# Mutating a minibinder against a Gemmatimonadota thioesterase family protein

The target, a thioesterase family protein or possibly one domain of it: MPLPFRVQQRVRWSDCDPLGIIWYGSYLKYFEAAEHDMMRASGLPFETLRLERGVQIPRKAFQVEFHSPAQMDELLDVECGVAKIGQTSLTFRFEAYRASDRAHRASATLTVVSVVKETMQKRPIPDWMREALHPFVIK

The starting binder, 80 residues long: SKFTTKLTIFFGPKGLDPRDPEHRAALLEAMREAQKIADKFMEELEESGSKAEVIEKKREFIKEKNGVRFKMTVIVRRER

Co-folded model of the target and the binder:
């Protein structure tokens, strides 16, 4: 079952080794872009969170699994969703598939925590942020 | 103020036996690739303006029904 948010990403020469095979680290850039785009779609682009809402969400944990390599010029479906909204943390889930046949390329989870900038002390995820992210929660 | 970040990488083909010489070569390659990714992850953390220090790094072979799988865990302390 697809995750709630999807963007398409073309594998580019800059993402590959000299033989035209994706460097596995390139998936991390694709997942980051999908996260940013999903946050924008929720109405809370990271610039808004930082400048207008005063929320910082540093990375707490990142797990990644590489299933198979992609090739230059391959089109990927990069999927993202919210796996969990805790009291002070958010967990995002990511998947990358070859768009043509859903061949599984990579998976990841990212946990971030809401903190007070000056002290790095945990703070609750605000209700307005919970509401904005609710449409992207994985069923 | 201190903050920790955990990186976990599952990498490499499944169904390998580390006692088989050909399978051992494939596992060693997986370890090298995981290290490259961990190194890049550290560079990105430091580019964000935080001081970063590795406080724990573990490499494990996870036994599975069809052989083993490589897992790397890196725990990083950050300061702002």
């Amino acid at each position: 079952m697809p995750l709630p948010f999807r963007v398409q990403q073309r594998v580019r020469w800059s993402d590959c080794d000299p033989l035209g095979i994706i460097w596995y680290g390139s998936y991390l850039k694709y997942f980051e872009a999908a996260e940013h785009d999903m946050m924008r779609a929720s109405g809370l682009p990271f610039e808004t969170l930082r400048l207008e809402r005063g929320v910082q969400i540093p990375r707490k944990a990142f797990q990644v699994e590489f299933h198979s390599p992609a090739q230059m010029d391959e089109l990927l479906d990069v999927e993202c969703g919210v796996a969990k909204i805790g009291q002070t943390s958010l967990t995002f889930r990511f998947e990358a598939y070859r768009a043509s046949d859903r061949a599984h390329r990579a998976s990841a989870t990212l946990t971030v925590v809401s903190v007070v900038k000056e002290t790095m002390q945990k703070r609750p995820i605000p209700d307005w942020m919970r509401e904005a992210l609710h449409p992207f929660v994985i069923k | 103020s201190k903050f920790t970040t955990k990186l976990t990488i599952f990498f490499g083909p499944k169904g390998l036996d580390p006692r088989d010489p050909e399978h051992r070569a494939a596992l060693l390659e997986a370890m090298r690739e995981a290290q490259k990714i961990a190194d890049k992850f550290m560079e990105e953390l430091e580019e964000s303006g935080s001081k970063a220090e590795v406080i724990e790094k573990k490499r494990e072979f996870i036994k599975e029904k069809n052989g083993v799988r490589f897992k790397m865990t890196v725990i990083v302390r950050r300061e702002r």

The site centers on a target strand running from Lys60 to Phe66, which pairs with the binder's first strand through backbone hydrogen bonds. Target Pro58, Arg59 and Met120 lie at one end. Beside the strand, target Trp23 and a helical stretch bearing Tyr24, Leu28, Lys29 and Glu32 face the binder's first helix.

Every structure and binding outcome described here is computed, not measured. Each step mutates the parent, meaning the best design so far.

## The paired strand and its surroundings

What happens with arginine in place of Lys14 and leucine in place of Phe41?

Prediction: Computed affinity is essentially unchanged, and the parent stays. In a binder loop, Arg14 forms a salt bridge with target Glu65, which lysine only grazes. On the helix, Leu41 rests against target Leu28, replacing faint contacts with target Arg59 and Phe62. Binder Arg80 meanwhile loses target Met120, so gains and losses may cancel.

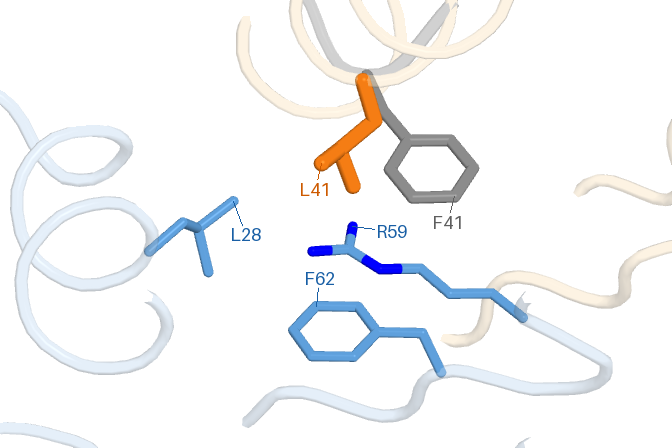
Leucine in place of binder Phe41, with the old side chain gray, the new one orange, and target Leu28, Arg59 and Phe62 blue. Dashes in these pictures mark polar contacts in a single prediction; the discussion ignores those that don't recur across predictions.

How does the first strand respond to phenylalanine in place of Leu7, isoleucine in place of Thr8 and tyrosine in place of Phe10?

Prediction: The set is computed to be unfavorable and is dropped. In the parent, Leu7 lies against target Phe62, while Thr8 and Phe10 touch target Gln63 and make backbone bonds along the target strand. The larger side chains may crowd this pairing, but the variant cannot be placed reliably, and no single mutation can be blamed.

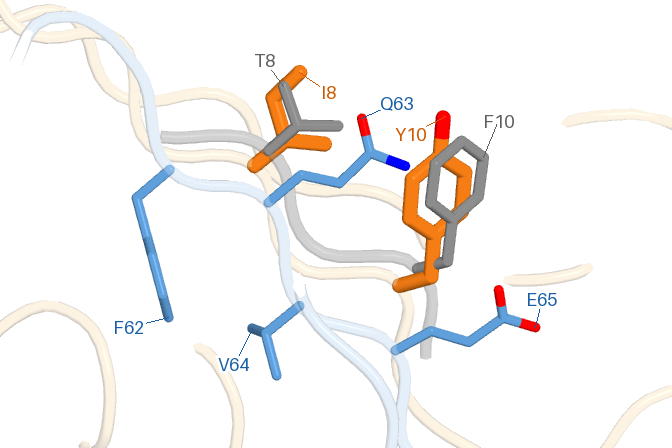
Tyrosine in place of binder Phe10 and isoleucine in place of Thr8, with target Phe62, Gln63, Val64 and Glu65.

What about arginine in place of Lys6, valine in place of Ile9 and arginine in place of Ile37?

Prediction: Modelled binding is weaker, so the parent remains. Binder strand positions 6 and 9 keep their partners. On the helix, Arg37 gives up target Phe66 for contact with target Tyr24 and a salt bridge to target Asp17. Other helix contacts appear, but binder Thr4 loses its hydrogen bond to target Lys60. The new interactions may not repay the loss of nonpolar packing near the strand.

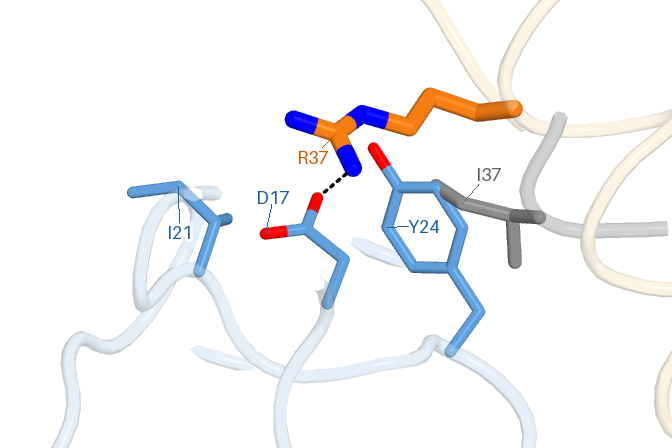
Arginine in place of binder Ile37, with target Asp17, Ile21 and Tyr24 and the parent superimposed on the new pose.

What follows from lysine in place of Thr4 and asparagine in place of Arg78?

Prediction: Expected affinity holds about level, and neither mutation is kept. On the first strand, Lys4 only brushes target Lys60, to which threonine makes a hydrogen bond. On the third, Asn78 loses marginal contact with target Pro58 and Arg59. Binder Lys40 also leaves target Trp23. These interactions seem to contribute little on balance.

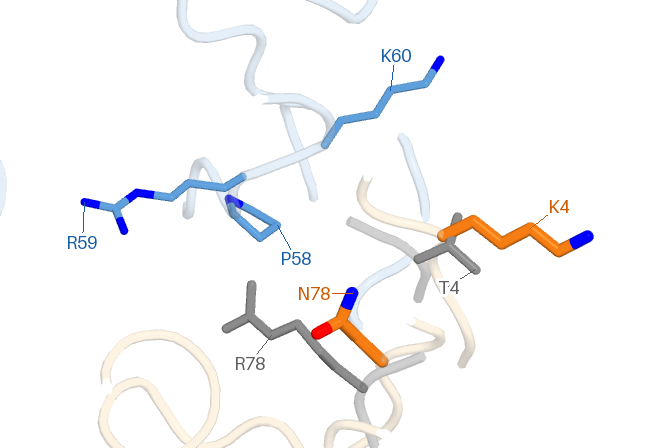
Lysine in place of binder Thr4 and asparagine in place of Arg78, with target Pro58, Arg59 and Lys60.

## The target loops bordering the site

What does leucine in place of Arg80 do?

Prediction: The mutation is computed to be favorable, and this variant becomes the parent. At the end of the binder's third strand, arginine leans on target Met120, whereas leucine reaches both Met120 and target Pro58. Both are nonpolar, so a compact hydrocarbon side chain probably suits them better than a long, charged one.

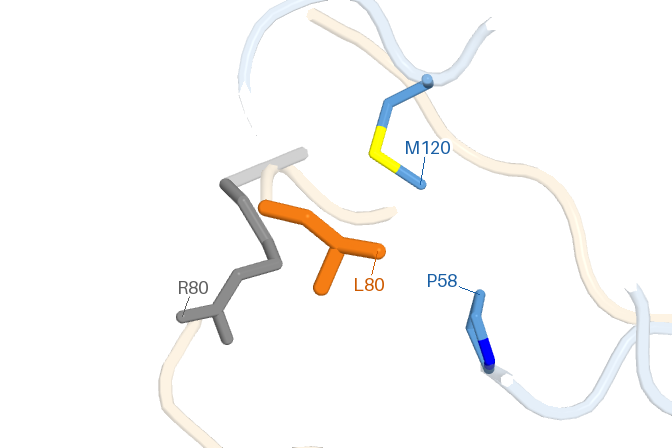
Leucine in place of binder Arg80, with target Pro58 and Met120.

How does glutamine in place of Phe3 fare?

Prediction: Computed affinity decreases, and Phe3 stays. Near the start of the binder's first strand, its ring nestles among target Pro58, Arg59, Lys60, Val113 and Met120. Glutamine retains Pro58 and hydrogen-bonds to the Arg59 backbone, apparently too little to replace broad aromatic packing. Binder Thr4 also loses its bond to target Lys60, and binder Phe41 its contact with target Phe62.

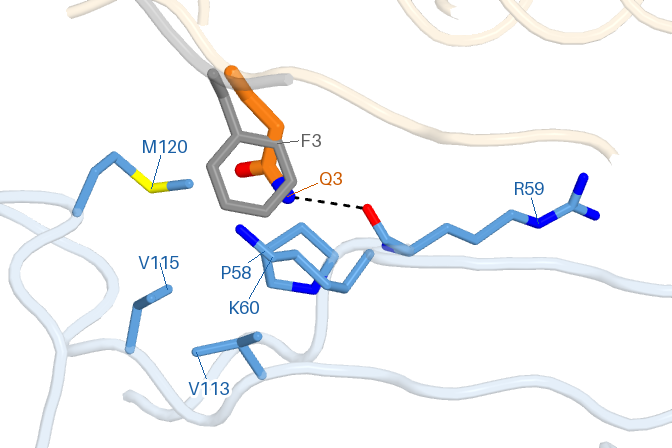
Glutamine in place of binder Phe3, with target Pro58, Arg59, Lys60, Val113, Val115 and Met120.

What is the effect of isoleucine in place of Lys36?

Prediction: Weaker binding is predicted, so the mutation is set aside. From the binder helix, Lys36 only skims target Trp23, and isoleucine finds no lasting partner. Binder Ile37 gains target Gly25, but binder Lys40 and Phe41 lose target Trp23 and Phe62, respectively. The cost may be indirect, arising from how the helix sits.

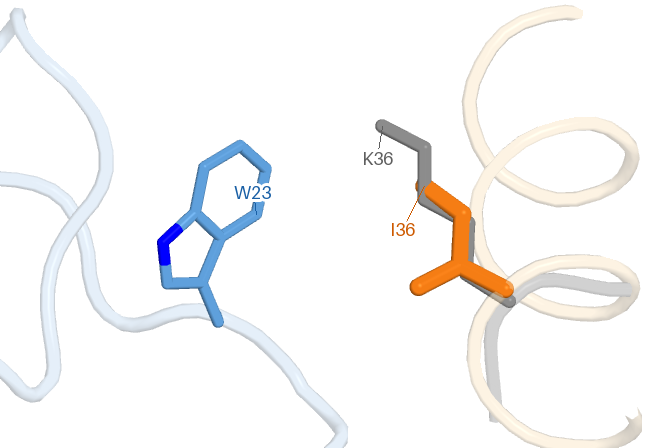
Isoleucine in place of binder Lys36, with target Trp23.

And lysine in place of Leu80?

Prediction: This step is computed to be unfavorable, and Leu80 is retained. Lysine lets go of target Pro58 and Met120, while binder Lys40 loses target Trp23. Both lysine and arginine trail leucine at the binder's last position, supporting the inference that this patch prefers a nonpolar partner.

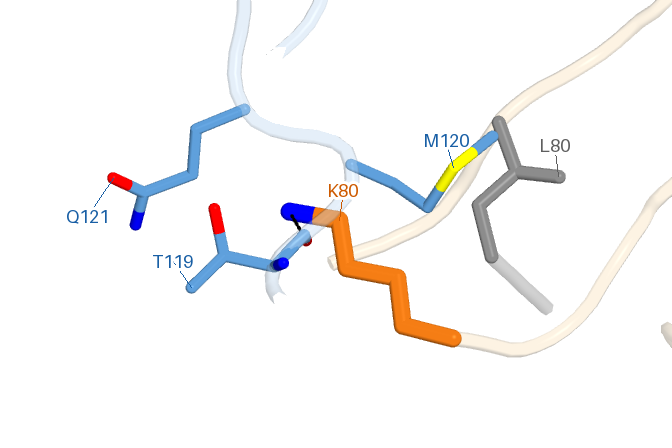
Lysine in place of binder Leu80, with target Thr119, Met120 and Gln121 and the parent superimposed on the new pose.

## Along the target strand

What comes of aspartate in place of Phe11?

Prediction: Computed affinity decreases sharply, and the parent stands. Phe11, at the end of the binder's first strand, sits against target Tyr24 and Phe66. Aspartate removes that ring and offers these aromatic residues a charge that is costly to take out of water. This is a plausible cause, although the variant has no dependable modelled placement.

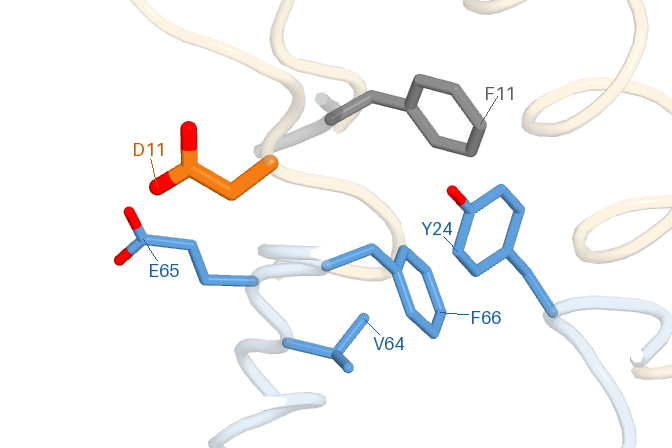
Aspartate in place of binder Phe11, overlaid on the parent's pose, with target Tyr24, Val64, Glu65 and Phe66.

How do asparagine in place of Phe10, tryptophan in place of Phe41 and valine in place of Glu44 act together?

Prediction: Modelled binding is weaker, and none is carried forward. Binder Asn10 preserves the backbone bonds to target Val64 and Phe66 but no longer covers target Gln63. On the helix, Trp41 trades target Phe62 for a glancing touch on target Leu28, and Val44 loses the salt bridge to target Arg59. Any of these losses could contribute.

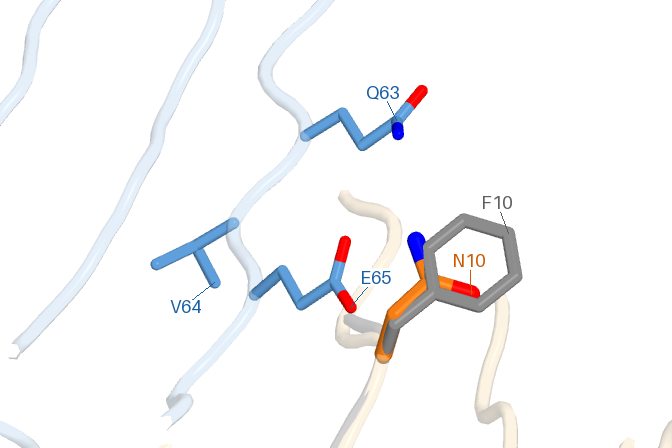
Asparagine in place of binder Phe10, with target Gln63, Val64 and Glu65.

What about tryptophan in place of Gly12 and threonine in place of Arg78?

Prediction: The pair is computed to be unfavorable and is discarded. In the loop after the binder's first strand, Trp12 gains a backbone hydrogen bond with target Phe66, which glycine scarcely meets. Binder Thr78 loses only faint contacts with target Pro58 and Arg59. The contacts do not explain the decline.

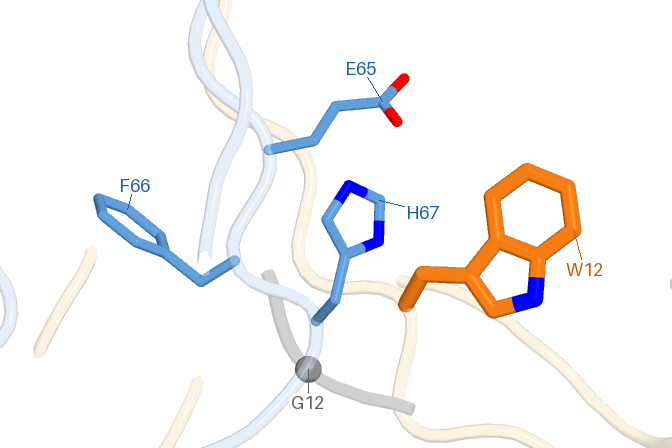
Tryptophan in place of binder Gly12, with target Glu65, Phe66 and His67.

What does arginine in place of Lys6 do alone?

Prediction: Expected binding is much the same, and the parent keeps lysine. Either residue bonds to target Lys60 and Phe62 through its backbone, which probably explains the tolerance. The earlier decline involving Arg6 therefore more likely comes from binder Val9, Arg37 or the combination.

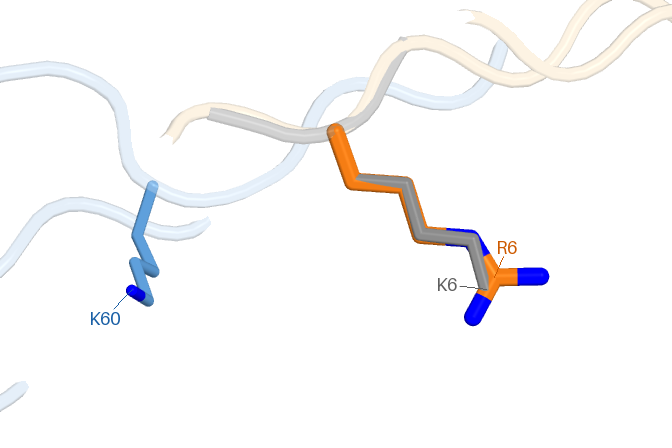
Arginine in place of binder Lys6, with target Lys60.

## The binder helix and the strand beside it

What happens with glycine in place of Pro13 and methionine in place of Glu44?

Prediction: Computed affinity increases, and both mutations enter the parent. Binder Glu44 forms a salt bridge with target Arg59 but lies near the like charge of target Glu32. Methionine instead settles against target Leu28, Lys29 and Glu32. Binder Lys40 and Phe41 also gain Leu28, and Lys40 reaches Lys29. Less repulsion and closer helix packing are likely reasons. Binder loop position 13 has no steady contact either way, but its contribution cannot be excluded.

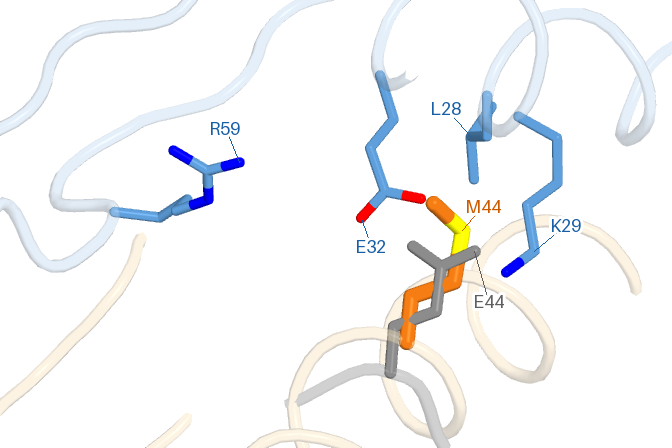
Methionine in place of binder Glu44, with target Leu28, Lys29, Glu32 and Arg59.

How does the design respond to valine in place of Ile9 and histidine in place of Leu45?

Prediction: Far weaker binding is predicted, and neither is adopted. Binder Val9 still touches target Val64 and Phe66, while His45 on the helix gains packing and a hydrogen bond with target Arg59. Binder Thr5 stops resting on Arg59, and binder Lys40 leaves target Lys29. The shorter valine may fill its space less well, but the contacts hardly account for so large a drop.

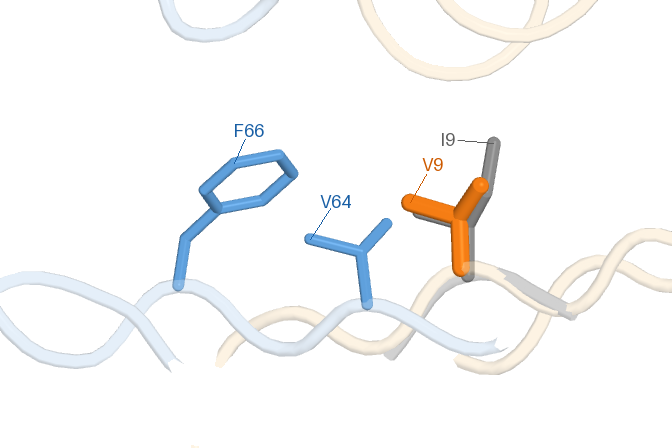
Valine in place of binder Ile9, with target Val64 and Phe66.

What results from serine in place of Thr8, valine in place of Ile37 and lysine in place of Arg69?

Prediction: Modelled binding is stronger, making this variant the parent. Binder Ser8 preserves the strand pairing, and Val37 keeps target Tyr24, Leu28 and Phe66. On the third strand, Lys69 retains the salt bridge to target Glu65 and adds packing against it. Binder Glu33 exchanges a hydrogen bond to target Trp23 for contact with Tyr24. Slightly smaller side chains may allow a closer fit, though none can be credited individually.

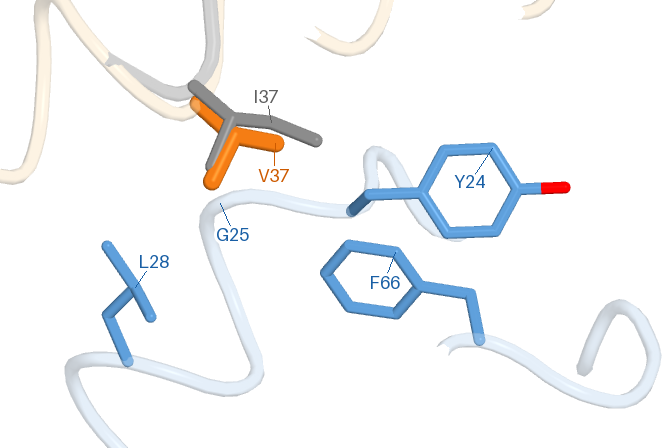
Valine in place of binder Ile37, with target Tyr24, Gly25, Leu28 and Phe66.

What do leucine in place of Ser1 and aspartate in place of Leu7 do?

Prediction: The pair is computed to be strongly unfavorable and is not kept. In the parent, Ser1 lightly touches target Thr119 and Met120, while Leu7 lies against target Phe62. A charge beside that ring, from a residue poorly suited to strands, could disrupt pairing. However, the variant's placement is uncertain, and neither mutation is tested alone.

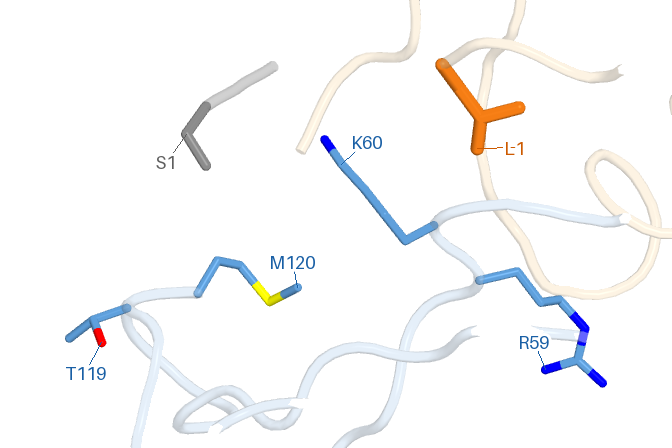
Leucine in place of binder Ser1, overlaid on the parent's pose, with target Arg59, Lys60, Thr119 and Met120.

## The whole interface

The best design carries Ser8, Gly13, Val37, Met44, Lys69 and Leu80, and its predicted binding is far stronger than that of the starting binder, with a confidently modelled interface.

Its sequence: SKFTTKLSIFFGGKGLDPRDPEHRAALLEAMREAQKVADKFMEMLEESGSKAEVIEKKREFIKEKNGVKFKMTVIVRREL

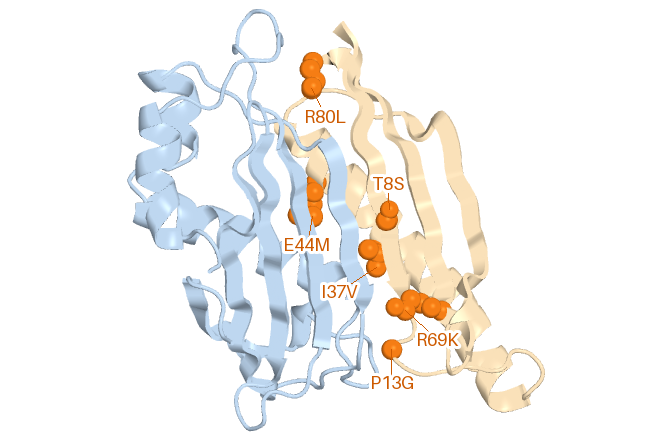
The final complex, with the target pale blue, the binder pale orange and side chains that differ from the start as orange spheres.

What does this target want from a binder?

The predictions favor a strand whose positions 6, 8 and 10 pair with the backbone of target Lys60, Phe62, Val64 and Phe66. Nonpolar side chains accompany that pairing: binder Phe3 against target Pro58 and its neighbors, Leu7 against target Phe62, Ile9 against target Val64, Phe10 across target Gln63 and Glu65, and Phe11 against target Tyr24 and Phe66. Single mutations give the clearest support for the rings at binder positions 3 and 11, and for leucine at 80 beside target Pro58 and Met120.

Combined mutations suggest a compact nonpolar residue at binder position 37, a long uncharged one at 44 facing target Leu28 and Glu32, and a positive charge at 69 for target Glu65.

The predictions disfavor glutamine at binder position 3, aspartate at 11, isoleucine at 36 and positive charge at 80. Aspartate at 7 and valine at 9 are also suspect, though neither is isolated. Overall, they favor preserving nonpolar packing over trading it for an added hydrogen bond or salt bridge.